Interviewer: Let me put the two sequences down first. The target is a maleylpyruvate isomerase family mycothiol-dependent enzyme from Nocardiaceae, possibly one domain of it: MDTPQLLSALRTQGDLLADTPTETLAEPVPTVPEWTVEHVLRHTGKVHLWVAAALRSDPQTPPSEIRRIGDMPRGPECVAAYRAALDLVLAEFDRLGADRIVPTMVGPAPVAWWVRRQAHEVAVHRIDVSDAISAGGGPDVPSLDPQVAADGVDEWVSVFLARLADAGRMPETVNGHSIHLHGTDAVAAEWYLEFDGGTVAVTREHRKGDVALRGSAQELLLTLWRRRPLDGLDVVGDAAVARALLGAAAL
The binder is a 67-residue minibinder, and this is its starting sequence: MRKFDEFFFSIFFFFEIDPPELLKNREDFISDLKNDFGMTDDELREFIKFLFDMLDLDEDEFEKFFN

The two are predicted to dock like this:
Amino acid sequence: MDTPQLLSALRTQGDLLADTPTETLAEPVPTVPEWTVEHVLRHTGKVHLWVAAALRSDPQTPPSEIRRIGDMPRGPECVAAYRAALDLVLAEFDRLGADRIVPTMVGPAPVAWWVRRQAHEVAVHRIDVSDAISAGGGPDVPSLDPQVAADGVDEWVSVFLARLADAGRMPETVNGHSIHLHGTDAVAAEWYLEFDGGTVAVTREHRKGDVALRGSAQELLLTLWRRRPLDGLDVVGDAAVARALLGAAAL
Amino acid sequence: MRKFDEFFFSIFFFFEIDPPELLKNREDFISDLKNDFGMTDDELREFIKFLFDMLDLDEDEFEKFFN
């Protein structure tokens, strides 16, 4: 997806979070027992305030020196505070444009890097809030756009997993193995992962691995972020390889 | 705090991570920060305080564990 599409996805999912009913704030998140809806809004708002600070920083500023712009209140006021934090980071994205160089987790990089990162973090946390509300007797969980979910799977594979490999965090048990990921409801939603010597090679192809994980792009994404069990996917082949990868990715 | 910055960079702001799994694996996580990244006890405390604050977790209980 391009940056305007990712920015639109961020606005859509962020608006859903910002419209969270205050009476739902105490609902527990089923997949993250330490969190209630209030905790997710406070957390996600803090991330927006930190990203806004990064966007205002010199590109060479170390991330450890960046401090969020303000704080998130407890109680019902956190919903309006989340809306304000979302509006702040969106205004910074619009002001700077996608190509401006800013501090990122991979060094100085374009603002577009944060747009993508924020779009997918907010989408997953919107699922967290929707899961909590649904479990509390509220509306069914709204789905993600399949193209947005597939881009989130690509970010997980090409950015998150790559960083784990670069940090030496690949489990030895995946070395010599391969994993095929297939999103059945999105165009070209296929990744072939090949593990060797603590590195991962990724190609965008339909190819038989030691295990294949098949399902909607949303179910793939949420399984990779441990919001859904592996058995919710069509798992073909050596499931122990998939479990080893998911175990290592659970920071 | 160069090693602190390197580890901070390698984590990303992937706050989709599962706090129960992080807390469950905390001994291995702490060992990695000290042994693989060479964090001092002060650097570790500062990073864990930041992480818990951002995740909206009770950083005081986690800090008591390290004291």
Where do the two meet?

Designer: On a target surface built mostly from helices, including H39, H43, V47, W50, W113, R117, E121, F160 and R163, with loops around V32 to W35, P62 to S64 and R226 to R227 at its edges. The binder lays its first helix, rich in phenylalanine, across the middle. Its third helix and the loop after it cover the K46 side, where D53, M54 and D56 sit. Everything here is read from predicted structures, the verdicts on binding included; nobody has measured any of it.

Interviewer: The first candidate changes one residue in the binder's third helix, D53E. Will the target be bound less tightly after this replacement?

Designer: Yes, less tightly, by prediction. In the reference, D53 forms salt bridges with the target's K46 and R68, and its backbone hydrogen-bonds to K46. E53 keeps only the backbone bond. The charge is the same, so the likely problem is length: the longer side chain no longer pairs with either base. D53 stays.

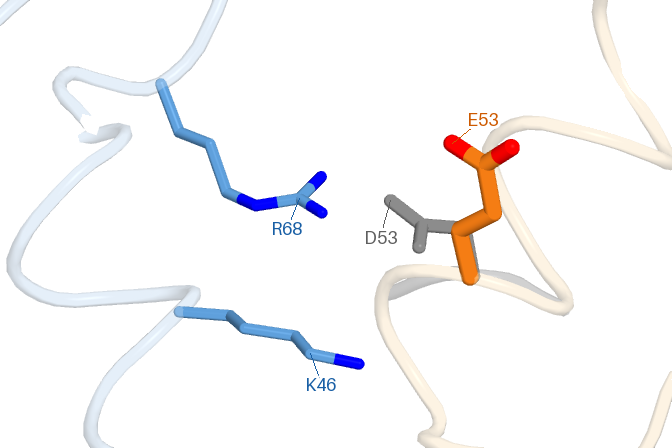
D53E on the binder, near target residues K46 and R68, with the old side chain gray, the new one orange and the target's residues blue. Only one of the repeated predictions is pictured each time, with dashes for its possible hydrogen bonds; the description keeps to bonds found in a majority of the models.

Interviewer: Next, F12I in the first helix together with D36E in the second. Is this variant predicted to bind the target more strongly?

Designer: No, it appears comparable. F12 touches the target's M105, and I12 loses that contact. D36 only grazes R169, and E36 doesn't hold it either. Small contacts appear elsewhere, such as F7 against A167, which may offset the loss. The reference is unchanged.

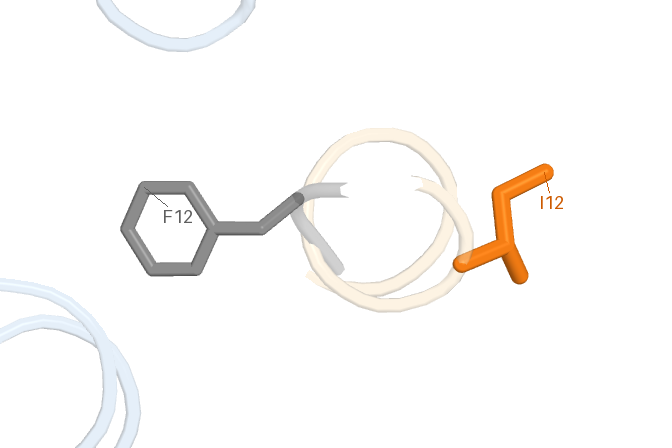
F12I on the binder, with the old binder laid onto the new pose and no target residue close enough to be drawn.

Interviewer: Now F9L in the first helix and F50T in the third. Would the pair be a step backward for this binder?

Designer: More like standing still, the predictions say. L9 still rests on M105 and also reaches V106, so a smaller greasy side chain serves there. F50 loses its contact with the target's W50 when it becomes threonine, apparently at little cost in this pairing. Neither replacement is carried forward.

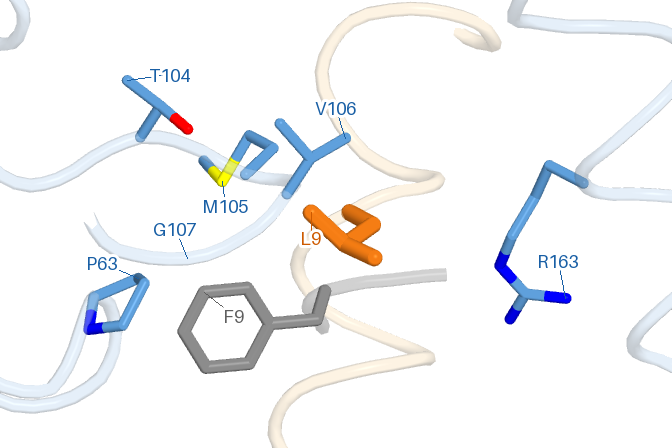
F9L on the binder, near target residues P63, T104, M105, V106, G107 and R163.

Interviewer: The next candidate sits near the end of the first helix: E16F with I17T. Is it a stronger binder?

Designer: Yes, stronger, as modelled. E16 has a salt bridge with the target's R117 but also lies near the acids E121 and E155. F16 gives up that pairing and nestles against H43 and V47, while its backbone bonds to H43 and H125. T17 hydrogen-bonds to R117 and touches V124 and W225, where I17 made only glancing contact. The binder also shifts its pose, so the gain can't be assigned to either replacement. Removing a negative charge from an acidic neighborhood probably helps. Both join the reference.

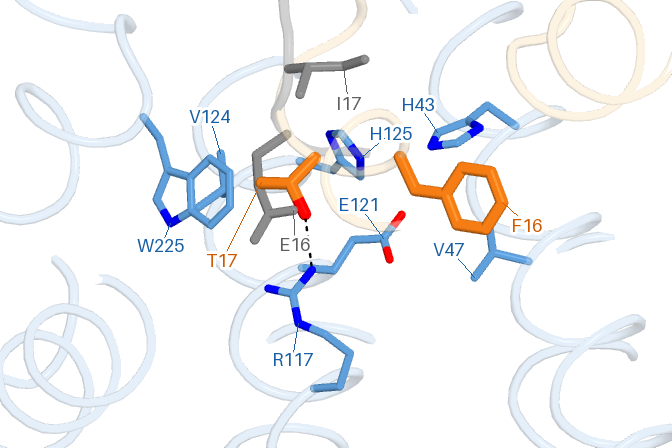
E16F and I17T on the binder, with the old binder laid onto the new pose, near target residues H43, V47, R117, E121, V124, H125 and W225.

Interviewer: From that new reference, take F7Y and F16L, both in the first helix. Is this an upgrade?

Designer: No, a predicted downgrade. Y7 keeps the contact with A167 and adds a hydrogen bond to the target's R169. L16, though, loses V47 and both backbone hydrogen bonds, keeping only H43. The smaller side chain probably fills that spot less well, although the two replacements weren't separated. F7 and F16 remain.

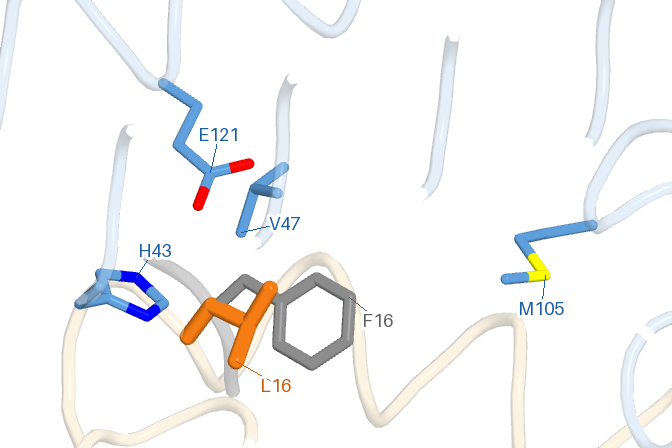
F16L on the binder, near target residues H43, V47, M105 and E121.

Interviewer: Position 9 again, this time as F9R alone. Will the target be bound less tightly?

Designer: No, more tightly, according to the predictions. F9 lies against P63, S64 and M105. R9 keeps P63 and M105, and its backbone now hydrogen-bonds to R163. The binder's R2 takes up the contact with S64. Because that new bond comes from the backbone, the contacts don't show what the arginine side chain itself contributes. R9 enters the reference.

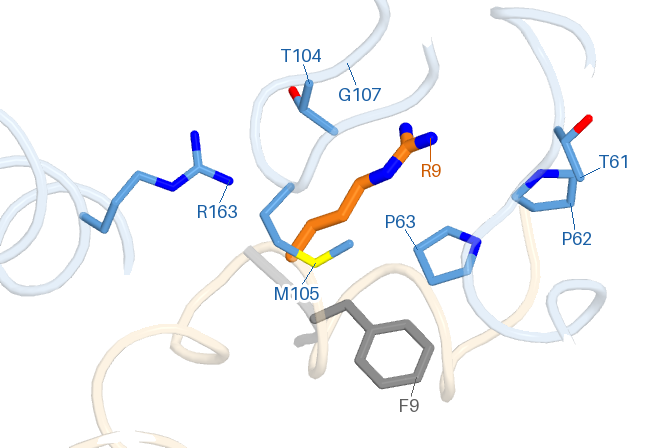
F9R on the binder, near target residues T61, P62, P63, T104, M105, G107 and R163.

Interviewer: Then D5E and S10L, on the same helix. Is that variant predicted to bind more strongly?

Designer: No, it appears to bind more weakly. E5 keeps everything D5 had: contact with P62, P63 and S64, and hydrogen bonds to S64. L10 gains a contact with R163, but R9 loses its backbone bond to that same residue. Perhaps the bulkier leucine disturbs the helix's seating, though the pair leaves this open. D5 and S10 stay.

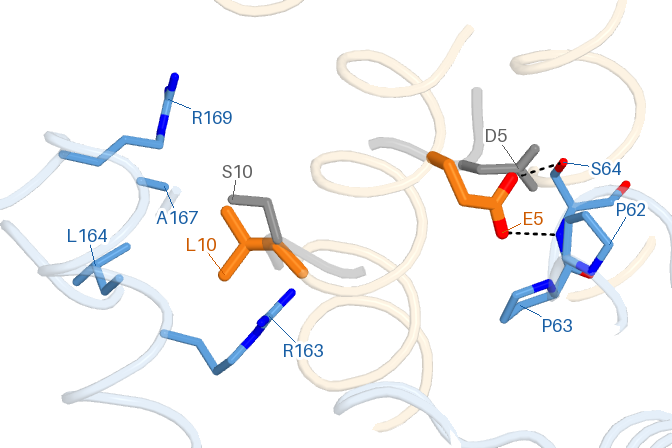
D5E and S10L on the binder, near target residues P62, P63, S64, R163, L164, A167 and R169.

Interviewer: What about two of the central phenylalanines, F13L and F14I? Would that be a step backward?

Designer: Yes, predicted binding worsens. L13 still touches M105 and W113, trading R163 for R117. I14 keeps F160 but swaps W225 for L164. The contact count hardly moves, so the loss may come from giving up flat aromatic rings beside the target's W113 and W225. Both phenylalanines are retained.

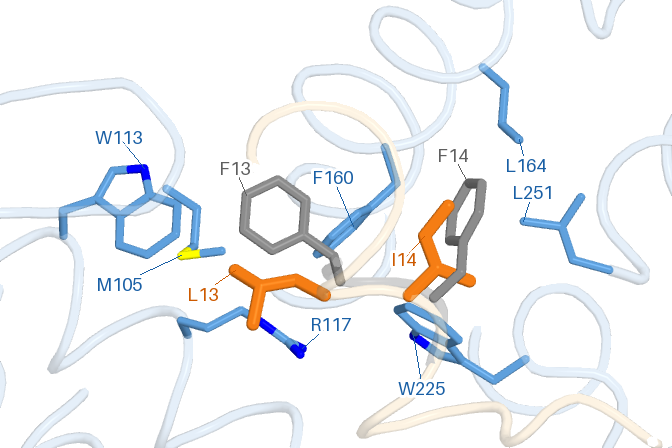
F13L and F14I on the binder, near target residues M105, W113, R117, F160, L164, W225 and L251.

Interviewer: Now F16A, combined with D32N in the second helix. Is this a stronger binder?

Designer: No, it's a much weaker binder by prediction. A16 keeps the backbone hydrogen bonds to H43 and H125 but loses the side-chain contact with H43 and V47. N32 carries no charge, so the salt bridge to R169 goes too. Emptying a greasy spot and dropping an ion pair could each hurt, and this candidate can't say which matters more. The reference keeps F16 and D32.

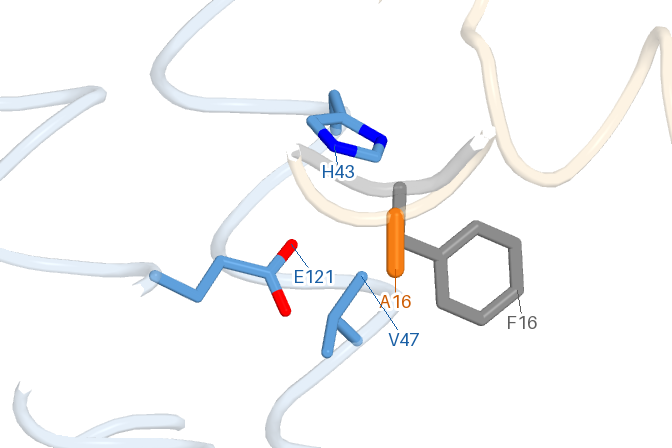
F16A on the binder, near target residues H43, V47 and E121.

Interviewer: D32M tests position 32 alone. Is it an upgrade?

Designer: No, more of a sidegrade, the predictions suggest. M32 gives up the salt bridge but still lies against the target's R169. So that ion pair looks replaceable, at least by a long side chain. This makes F16A the likelier source of the previous drop, without proving it, since asparagine isn't methionine. D32 stays.

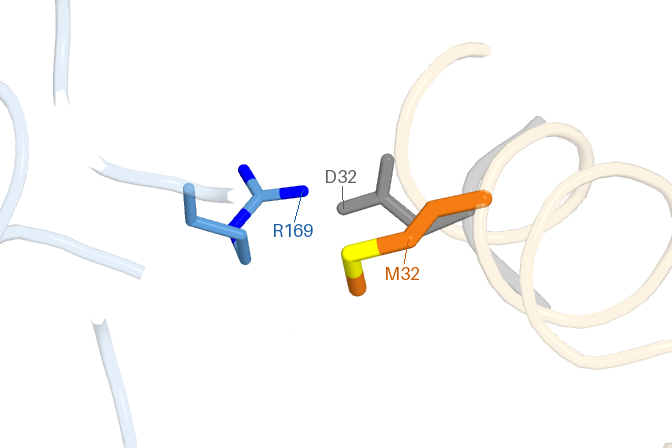
D32M on the binder, near target residue R169.

Interviewer: D36E also returns alone. Will the target be bound less tightly with it?

Designer: No, equally tightly, as computed. D36 has no steady contact in the reference, and E36 merely brushes A167 and R169. The charge is unchanged at what seems to be the rim of the interface, so little is at stake. It isn't carried forward.

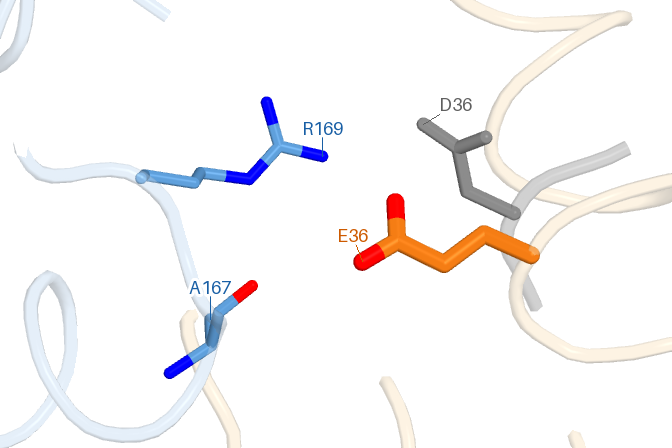
D36E on the binder, near target residues A167 and R169.

Interviewer: Suppose the central pair stays aromatic: F13Y and F14W. Is this predicted to bind more strongly?

Designer: No, it appears to bind more weakly. Y13 loses M105, W113 and R163 and touches R117 instead. W14 keeps F160 and W225, yet D18 loses its salt bridge with R227. Being aromatic is evidently not enough; the added hydroxyl or the larger ring may fit poorly here. F13 and F14 hold their places.

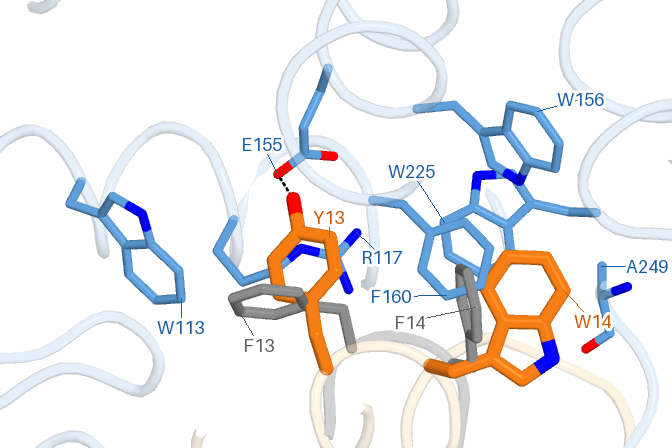
F13Y and F14W on the binder, near target residues W113, R117, E155, W156, F160, W225 and A249.

Interviewer: I11P puts a proline in the first helix. Would it be a step backward?

Designer: Yes, binding is predicted to worsen, even though P11 touches more of the target: F160, R163, L164 and A167, where I11 has L251. Meanwhile R9 loses P63 and M105. Proline tends to strain a helix, which probably outweighs the extra contacts. I11 stays.

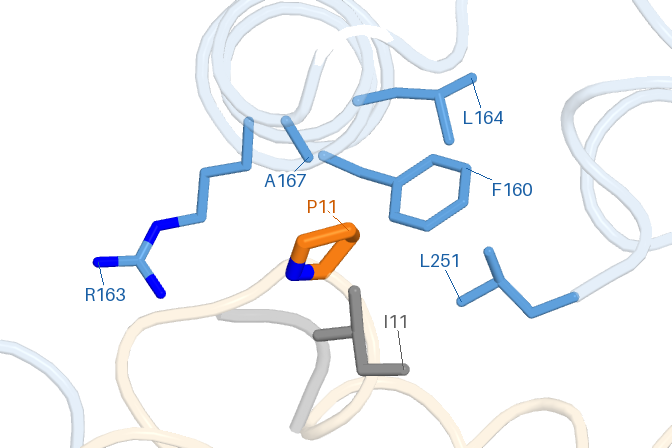
I11P on the binder, near target residues F160, R163, L164, A167 and L251.

Interviewer: The next candidate pairs F12A in the first helix with L57F in the loop after the third. Is it a stronger binder?

Designer: Yes, stronger in the predictions. Neither F12 nor A12 has a steady contact with the target. L57 touches E34, and F57 reaches W35 as well. The larger aromatic side chain is the more visible gain, though the two were not tried apart. Both go into the reference.

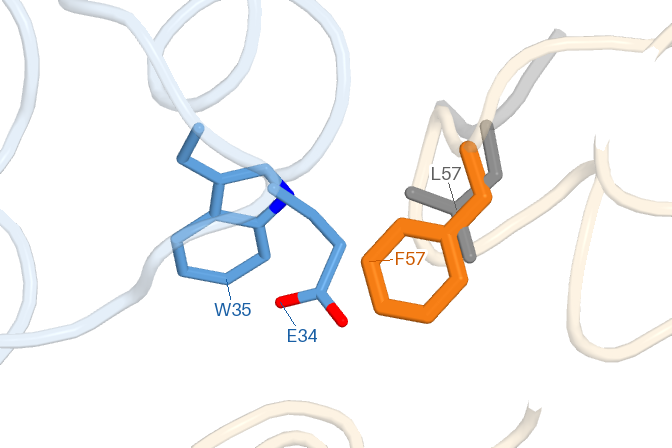
L57F on the binder, near target residues E34 and W35.

Interviewer: And D5E with F13L, on that reference. Is it an upgrade?

Designer: No, a predicted downgrade. E5 keeps its hydrogen bonds to S64 but loses contact with P63 and with the S64 side chain. L13 holds M105 and W113 and exchanges R117 for F160. Leucine's smaller, non-aromatic side chain may fill the space less well, but either replacement could be responsible. The reference stands.

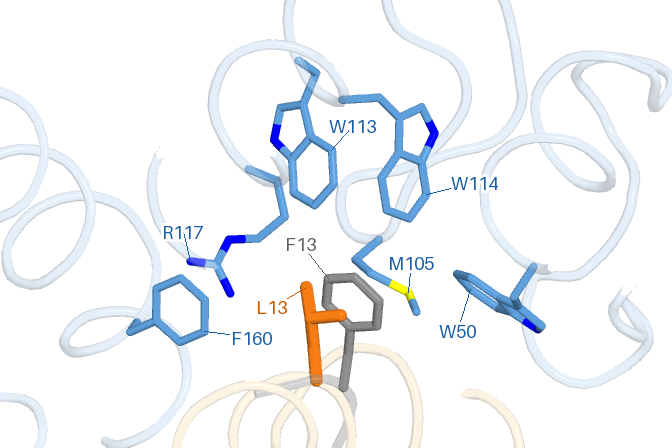
F13L on the binder, near target residues W50, M105, W113, W114, R117 and F160.

Interviewer: So which design comes out on top?

Designer: The one carrying E16F, I17T, F9R, F12A and L57F, predicted to be a far better binder than the start: MRKFDEFFRSIAFFFFTDPPELLKNREDFISDLKNDFGMTDDELREFIKFLFDMLDFDEDEFEKFFN

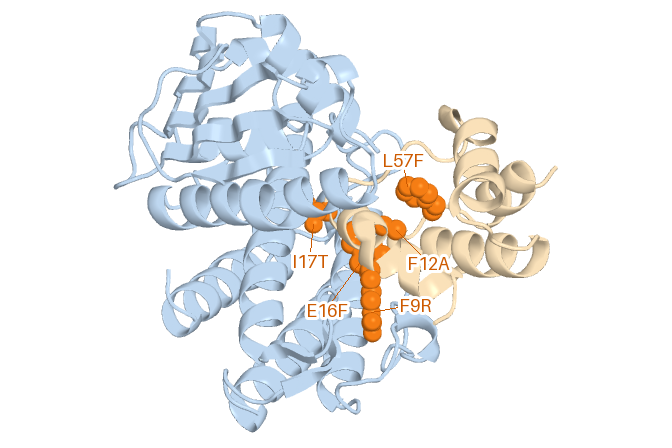
The whole final complex, with the target pale blue, the binder pale orange and the side chains that differ from the start as orange spheres.

Interviewer: What does this target want from a binder?

Designer: The predictions favor a greasy first helix with phenylalanine at 13, 14 and 16. Position 16 faces H43 and V47, and the leucine and alanine versions both fared worse, each alongside another replacement. At 13 and 14, both smaller and more polar or bulkier stand-ins lost ground, again never singly. Threonine at 17 suits R117 and W225, as far as its pairing with F16 can show.

Position 53 wants a short acid for K46 and R68; glutamate, tested alone, is predicted to be worse. Aspartate at 5 is the safer choice beside S64, since both candidates with glutamate there slipped, though each had a partner. Position 9 does best with arginine, for reasons the contacts only partly show, and an aromatic at 57 probably helps against W35.

Positions 12, 32 and 36 look forgiving, although asparagine at 32 was seen only in a poor pairing. What to avoid is proline at 11, a glutamate at 16 facing the target's own acids, and trimming the phenylalanines that fill the center.